# Substitutions in a minibinder against a HEAT repeat protein

The target is a HEAT repeat protein from Zetaproteobacteria, possibly one domain of it.

Target sequence: MVEEFANDEERTLFLLETLLNKNESLQLRDSAATYLGHHDSDKALKSLIECACNDHEDARLLTACGDAIAEIWDRNKNFDIDVVLAQVAIPAQLEIRGWINSK

Starting binder: QVNDAERSVTFLGDDAVSIEYRFPDDSEAYVRITREGDEIELYVLKDGRLFSAREDSEDFNFEDEEEAIEVADEVLEEVLELL

The predicted pose of the binder on its target:
């Protein structure tokens, strides 16, 4: 009856759909952002940036998106963080800058 | 136990409902129930692991908080036995 998603791609698609659905609870969307940051998926990164660029989203969610983007970047350094910083809303930008400067 | 968790229910229109669980140890779980034609599809997120199930939906009322909690509790209990 109950089946686990063994495929990281299917789980990533569920999480990105959750993150981008403004009708979902803020707490669940926040968790989705956090889990998306744990994996190196181009789709996850794109959805985090899309959400992080929307000034109308709640500041806590924007901060969570920023944190997740920074985690992905720190693991791989495979994209230009300055391009992302130029696009994202202020709460996400502050989180990413804080991550970069925490050393 | 599921019965010890604090529950928060969010209705997502006529076709979906989400139930957030917070256990006494501060761990969390989430259940989402979605209408899929004549069925409901249930998603359970626990400890970063995602589970799904399907059930017949003809009697499920997407406005009834108690029914949503009852269905969500049952599927979450089933997931917890797998963990």
């Amino acid at each position: 009856m109950v089946e686990e998603f063994a495929n990281d791609e299917e789980r990533t698609l569920f999480l990105l759909e959750t993150l981008l659905n403004k009708n979902e609870s803020l707490q669940l969307r926040d968790s989705a952002a956090t889990y998306l940051g744990h994996h190196d998926s181009d789709k996850a990164l794109k959805s985090l940036i899309e959400c992080a660029c929307n000034d109308h989203e709640d500041a806590r969610l924007l901060t969570a998106c920023g944190d997740a983007i920074a985690e992905i970047w720190d693991r791989n350094k495979n994209f230009d963080i300055d391009v992302v910083l130029a696009q994202v809303a202020i709460p996400a930008q502050l989180e990413i800058r804080g991550w970069i400067n925490s050393k | 136990q599921v019965n010890d968790a604090e529950r928060s229910v969010t209705f997502l229109g006529d076709d979906a409902v989400s139930i957030e669980y917070r256990f006494p140890d501060d761990s969390e779980a989430y259940v989402r129930i979605t209408r899929e034609g004549d069925e409901i599809e249930l998603y359970v997120l626990k400890d970063g692991r995602l589970f799904s199930a399907r059930e017949d939906s003809e009697d499920f009322n997407f406005e009834d908080e108690e029914e949503a909690i009852e269905v969500a509790d049952e599927v979450l209990e089933e997931v917890l036995e797998l963990l």

All structures and binding outcomes here are computed predictions rather than measurements.

## E28D

Q: Binder E28, on strand 3, grazes target S31. If the starting design acquires E28D, which way does predicted binding move?

A: Downward, most likely. The variant cannot be placed reliably on the target, so the cost of the shorter side chain goes unexplained.

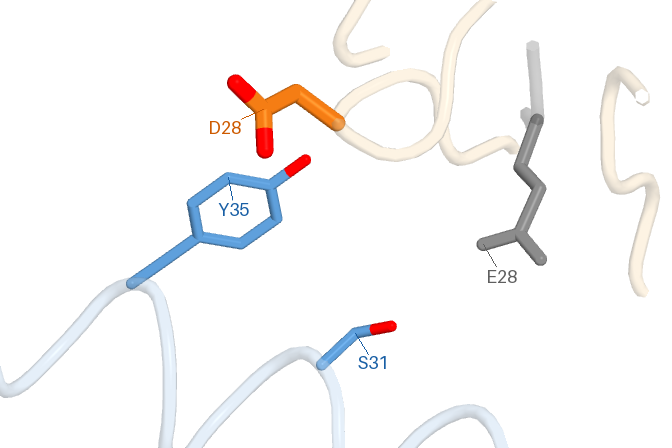
E28D overlaid on the earlier pose, with the old side chain gray, the new one orange, and target S31 and Y35 blue. Each close-up shows one of several predicted models, with close polar atoms joined by dashes; the description keeps to bonds found in a majority of the models.

## E20F+E55R

Q: Binder E20, on strand 2, brushes target Q27, while E55, on strand 5, has no lasting contact. Does E20F+E55R make a weaker binder?

A: A stronger one, the prediction says, and both substitutions are kept. F20 packs against target Q27, R55 grazes target M1, and binder T10 meets target S25. The ring's broader surface may help, but neither substitution is tested alone.

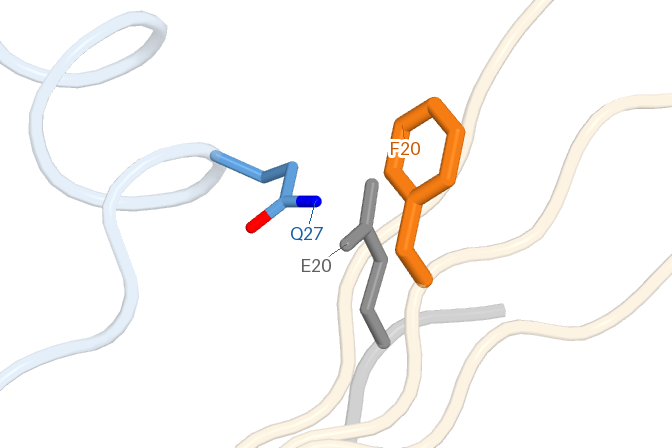
E20F beside target Q27.

## F51W+R55Q

Q: On strand 5, binder F51 lies against target V2, E3 and E4, and R55 skims target M1. Does F51W+R55Q weaken binding?

A: Yes, predicted binding falls sharply, and no dependable complex emerges. Tryptophan may be too bulky beside the target's N-terminal stretch, though R55Q could contribute.

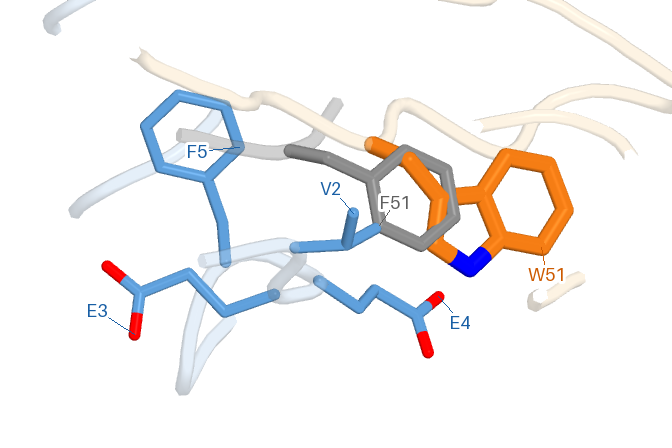
F51W with target V2, E3, E4 and F5.

## G48I+F51K

Q: The backbone of binder loop residue G48 hydrogen-bonds to target Y35, and F51 covers target V2 through E4. Is G48I+F51K better or worse than the best design so far?

A: Far worse in predicted binding, with no convincing placement. Lysine may forfeit the ring's packing, or branched isoleucine may strain the loop.

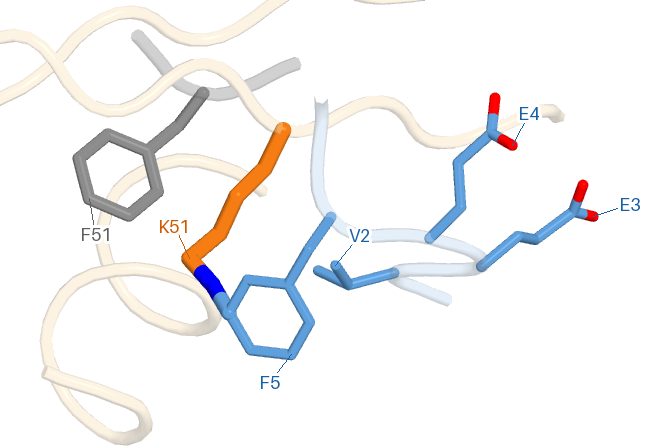
F51K with target V2, E3, E4 and F5.

## L50A+R55Q

Q: Binder L50, on strand 5, pairs backbones with target F5 and nestles among F5, R11 and F14. Binder R55 grazes target M1. Where would L50A+R55Q move binding?

A: Downward, by prediction, and the bound arrangement becomes uncertain. Alanine probably leaves leucine's niche underfilled, although R55Q's share is unknown.

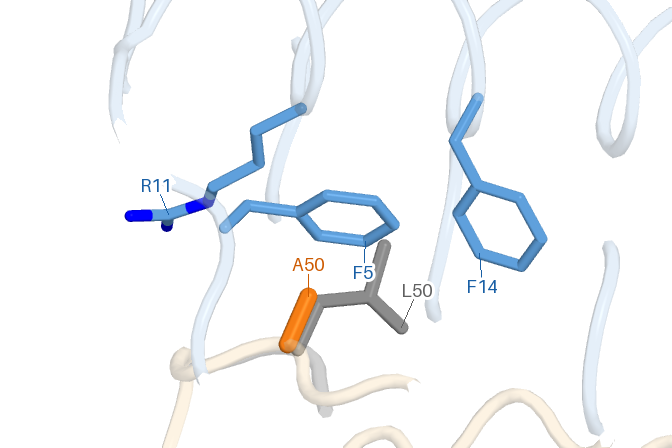
L50A among target F5, R11 and F14.

## G48E

Q: Binder G48 reaches target Y35 through a backbone hydrogen bond. Might G48E make a weaker binder?

A: It is predicted to make a far stronger one, and is carried forward. E48 rests against target Y35 and H38 and hydrogen-bonds to H38, plausibly anchoring the loop where glycine offers no side chain. Binder R32 also gains a hydrogen bond to target T18, while binder T10 leaves target S25.

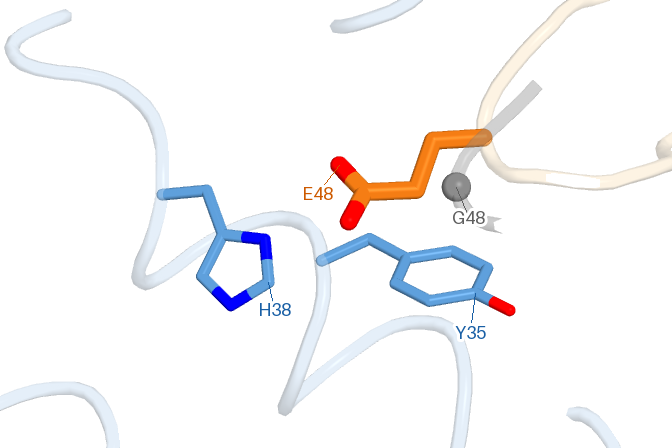
G48E beside target Y35 and H38.

## Y43M+E48M

Q: Binder Y43, on strand 4, contacts target F5 and F14, while E48 engages target Y35 and H38. Does Y43M+E48M weaken binding?

A: Yes, the predicted loss is large. Both methionines keep those packing partners, and M48 adds a backbone hydrogen bond to target R11, but the bond to H38 disappears. Losing that bond or the tyrosine ring may be responsible.

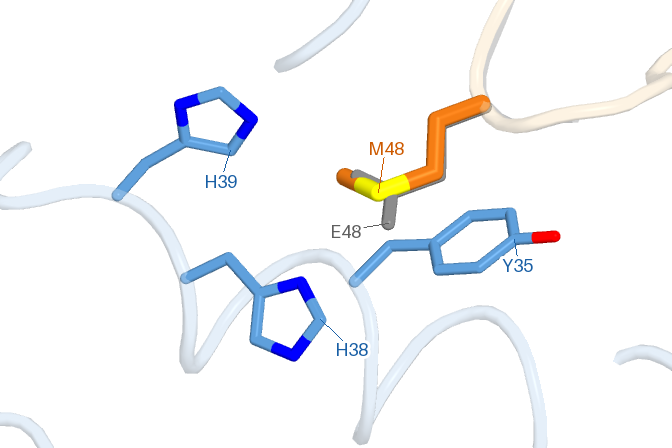
E48M with target Y35, H38 and H39.

## R32K

Q: Binder R32, on strand 3, touches target F14, hydrogen-bonds to T18 and forms a salt bridge with E24. Does R32K leave binding better or worse?

A: Neither; predicted binding is about equal, and arginine stays. K32 only brushes target E24, so positive charge near that acid may matter more than the exact contacts.

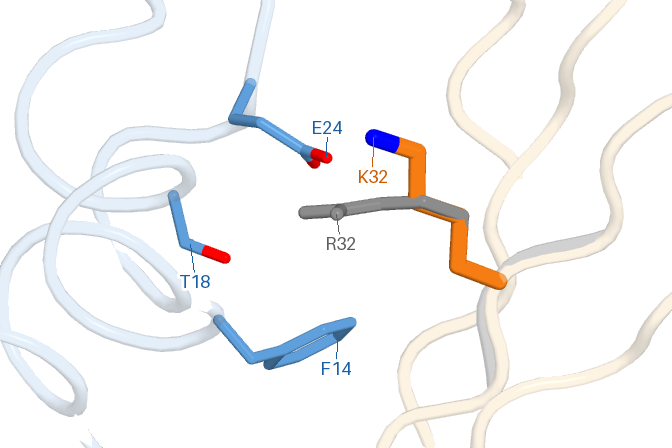
R32K with target F14, T18 and E24.

## E48D

Q: Binder E48 leans on target Y35 and hydrogen-bonds to H38. If the best design so far acquires E48D, which way does binding go?

A: The prediction points downward. D48 keeps target Y35 and gains a salt bridge and backbone hydrogen bond with R11, plus a hydrogen bond to H39, but loses H38. Glutamate's longer reach to that histidine seems worth more than these replacements.

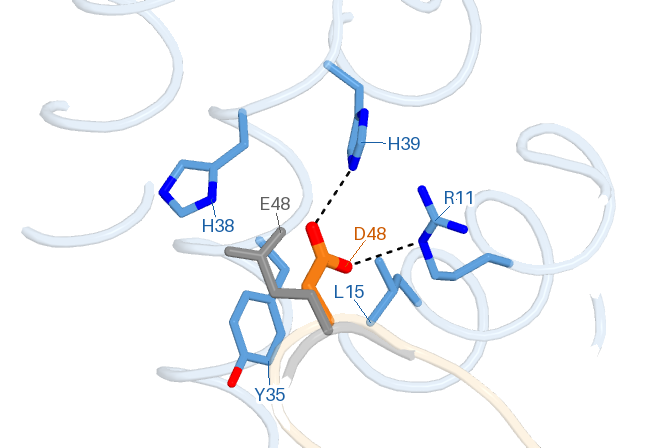
E48D with target R11, L15, Y35, H38 and H39.

## L12F+L82V

Q: Binder loop residue L12 sits against target N23 and E24, and L82, on helix 1, against target V2. Would L12F+L82V make a weaker binder?

A: Yes, as modelled. F12 keeps the same partners, but V82 has no stable contact and binder F51 also loses target V2. Thinner hydrophobic cover around V2 is a plausible cause, though L12F could contribute.

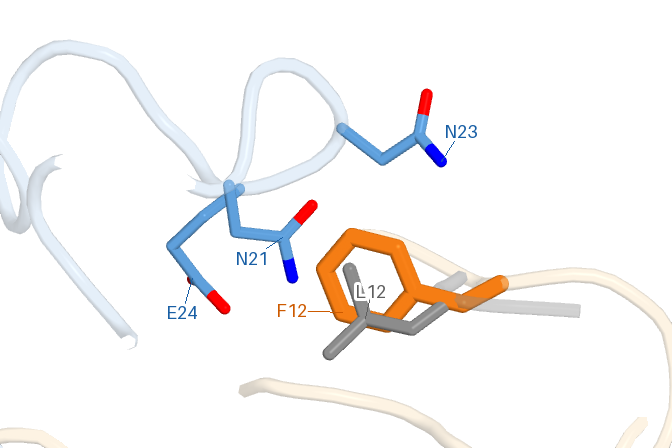
L12F near target N21, N23 and E24.

## L45Y

Q: Binder L45, on strand 4, touches target Y35. Does L45Y weaken binding?

A: No, it strengthens predicted binding and is kept. Y45 spans target F14, L15 and Y35, suggesting that the larger ring fills this hydrophobic patch better. Binder F20 also reaches target L28, while binder E28 and Y30 gain hydrogen bonds to target Y35 and T18, respectively.

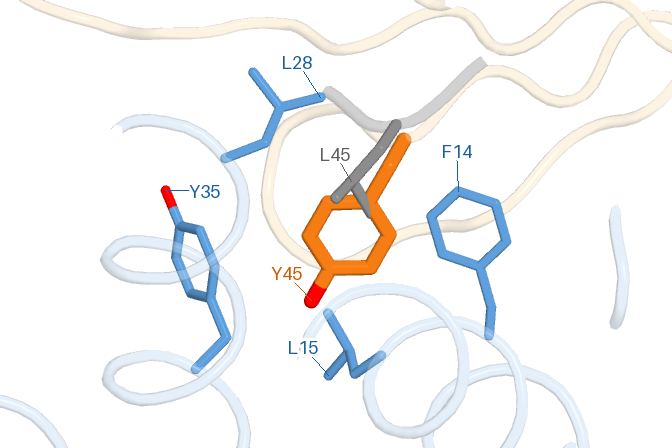
L45Y among target F14, L15, L28 and Y35.

## R32W

Q: Binder R32 now forms salt bridges with target E17 and E24 while lying against F14. Is binding better or worse with R32W?

A: Much worse, by prediction. W32 retains only target F14, and binder Y30 loses its hold on target T18. Since lysine is tolerated, the likely problem is a bulky, uncharged ring beside acidic residues.

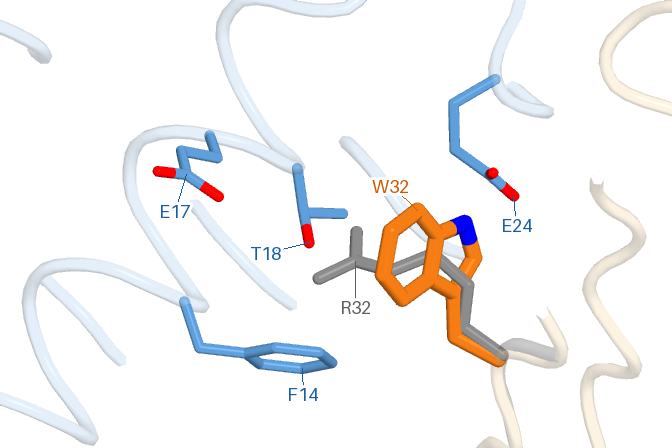
R32W with target F14, E17, T18 and E24.

## Y45F+L50Y

Q: Binder Y45 contacts target F14, L15 and Y35, and binder L50 fits among target F5, R11 and F14. Which direction would binding take with Y45F+L50Y?

A: A steep drop is predicted, with no trustworthy bound structure. Tyrosine may overcrowd leucine's niche, but removing the hydroxyl at position 45 could also matter.

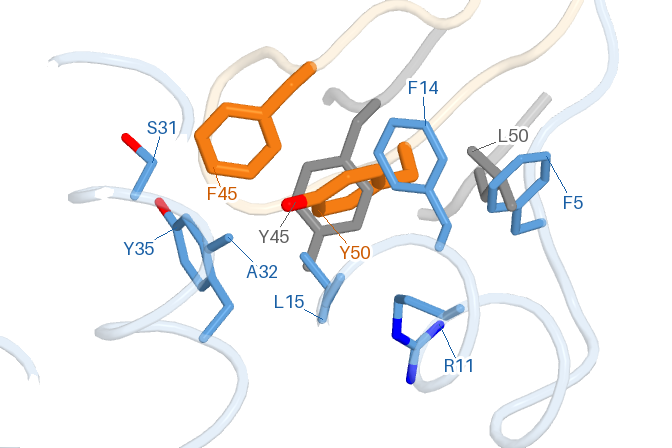
L50Y and Y45F with target residues including F5, R11, F14, L15 and Y35.

## F51L

Q: Binder F51 runs alongside target V2, E3 and E4. Might F51L give a weaker binder?

A: Yes, weaker binding is expected. L51 keeps target V2 and E4 but misses E3. A flat phenyl ring apparently covers this stretch better than a smaller, branched side chain.

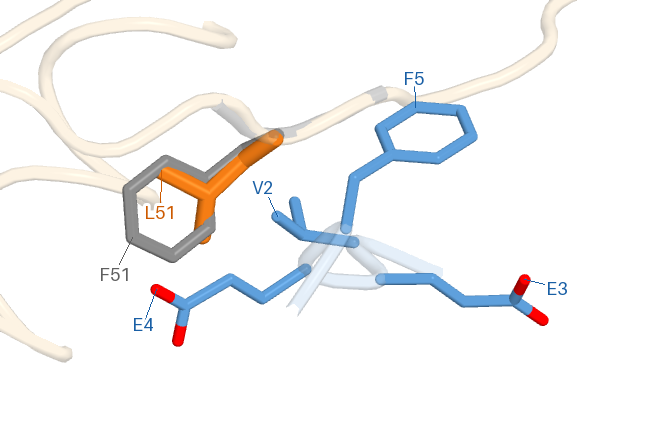
F51L with target V2, E3, E4 and F5.

## E78D

Q: Binder E78, on helix 1, rests against target V2. Does E78D weaken binding?

A: No, computed binding looks unaffected, and glutamate stays. D78 only skims V2, and binder Y30 loses its hydrogen bond to target T18, suggesting that neither contact is essential.

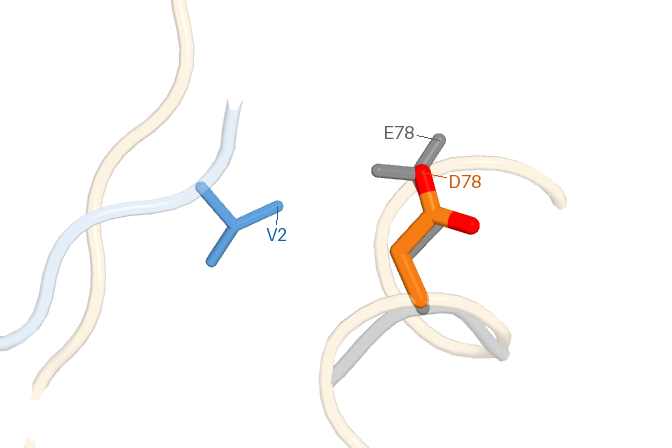
E78D beside target V2.

## Y30M+Y43R

Q: Binder Y30, on strand 3, contacts target F14, T18 and L28, with hydrogen bonds to T18 and E24. Binder Y43 touches target F5 and F14. Does Y30M+Y43R bind better or worse than the best design so far?

A: Better, by prediction, and both substitutions are kept. M30 fits against target F14, L28, S31 and Y35, while R43 keeps target F14 and forms a salt bridge with E17. Binder E28 and L50 add packing against target Y35 and E10, respectively. Flexible hydrophobic packing, charge pairing or both may explain the gain.

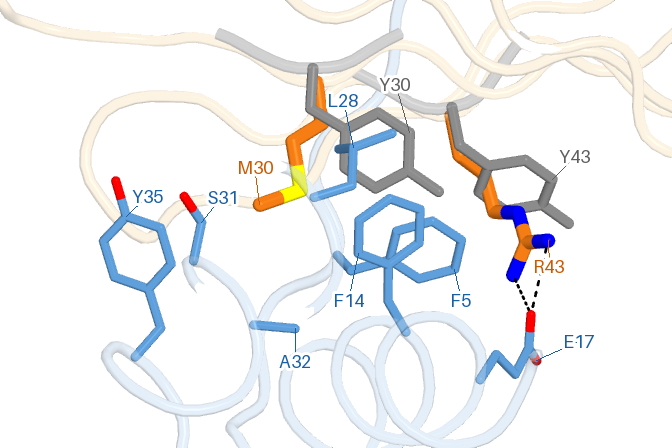
Y30M and Y43R with target residues including F14, E17, L28, S31 and Y35.

## R32M+L50M

Q: Binder R32 engages target F14, T18 and E24, and binder L50 touches target F5, E10, R11 and F14. Where would R32M+L50M take binding?

A: Far downward in the prediction. M32 keeps only target F14, M50 preserves the backbone pairing but loses target E10, and binder E28 stops packing against target Y35. The missing charge at position 32 is a reasonable suspect, though its effect is not isolated.

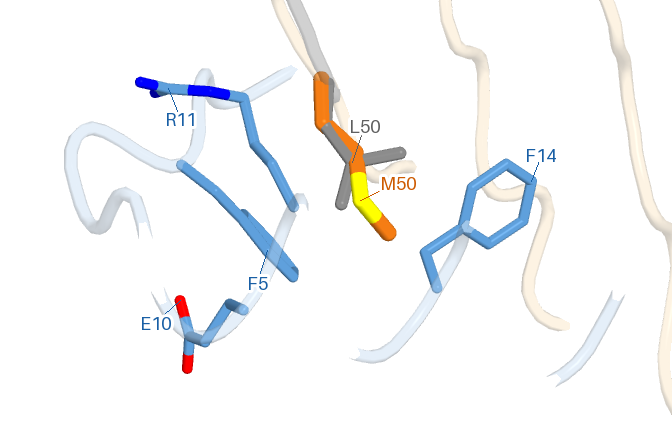
L50M among target F5, E10, R11 and F14.

## S8I+E78K

Q: Binder S8, on strand 1, grazes target Q27, and binder E78 contacts target V2. Would S8I+E78K make a weaker binder?

A: Just an equivalent one, as predicted, and neither substitution is kept. I8 packs against Q27 and K78 against V2, while binder E28 loses its packing with target Y35. Valine is nonpolar, which may explain why either charge is tolerated beside it.

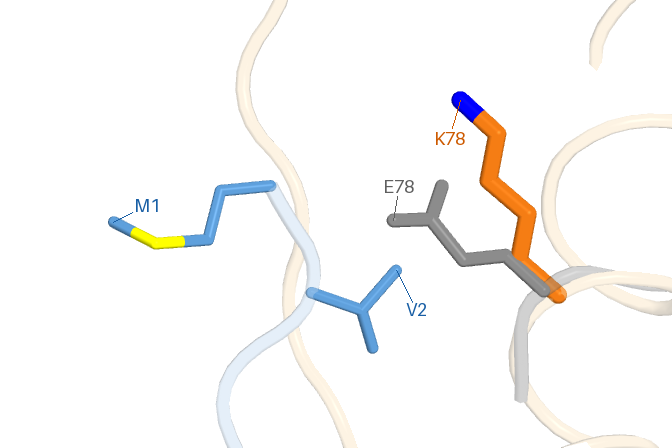
E78K near target M1 and V2.

## What this target wants from a binder

The best design overall carries E20F+Y30M+Y43R+L45Y+G48E+E55R. It is predicted to bind far better than the start, with a confidently modelled interface.

Final binder: QVNDAERSVTFLGDDAVSIFYRFPDDSEAMVRITREGDEIELRVYKDERLFSARRDSEDFNFEDEEEAIEVADEVLEEVLELL

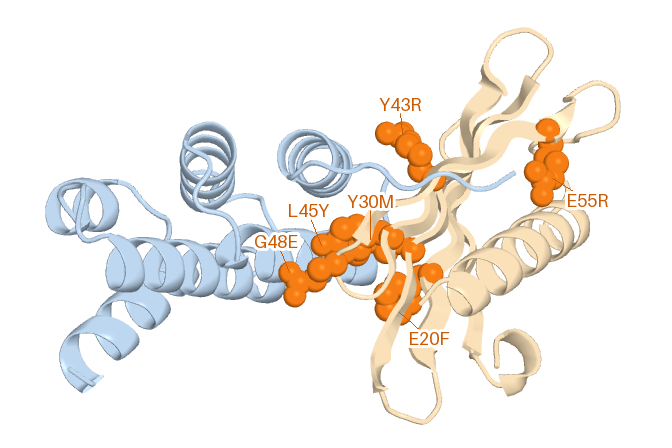
The final complex, with the target pale blue, the binder pale orange, and side chains that differ from the start as orange spheres.

The predictions favor a strand that pairs with the target's N-terminus, joining the backbones of binder L50 and S52 to target F5 and E3. Leucine at 50 and phenylalanine at 51 fare best, although only F51L is tested alone. Binder A53, V79 and L82 add hydrophobic cover around target V2, while binder position 78 is tolerant.

Against the target's helices, they favor tyrosine at binder position 45 for the hydrophobic patch, glutamate at 48 to reach target H38, and a positive charge at 32 near target E24. Binder F20 and M30 add packing and R43 pairs with target E17, though each arrives with a second substitution.

The predictions argue against uncharged residues at binder position 32, shortening the acid at 48, and resizing 50 or 51. New contacts alone do not ensure better predicted binding, as E48D shows.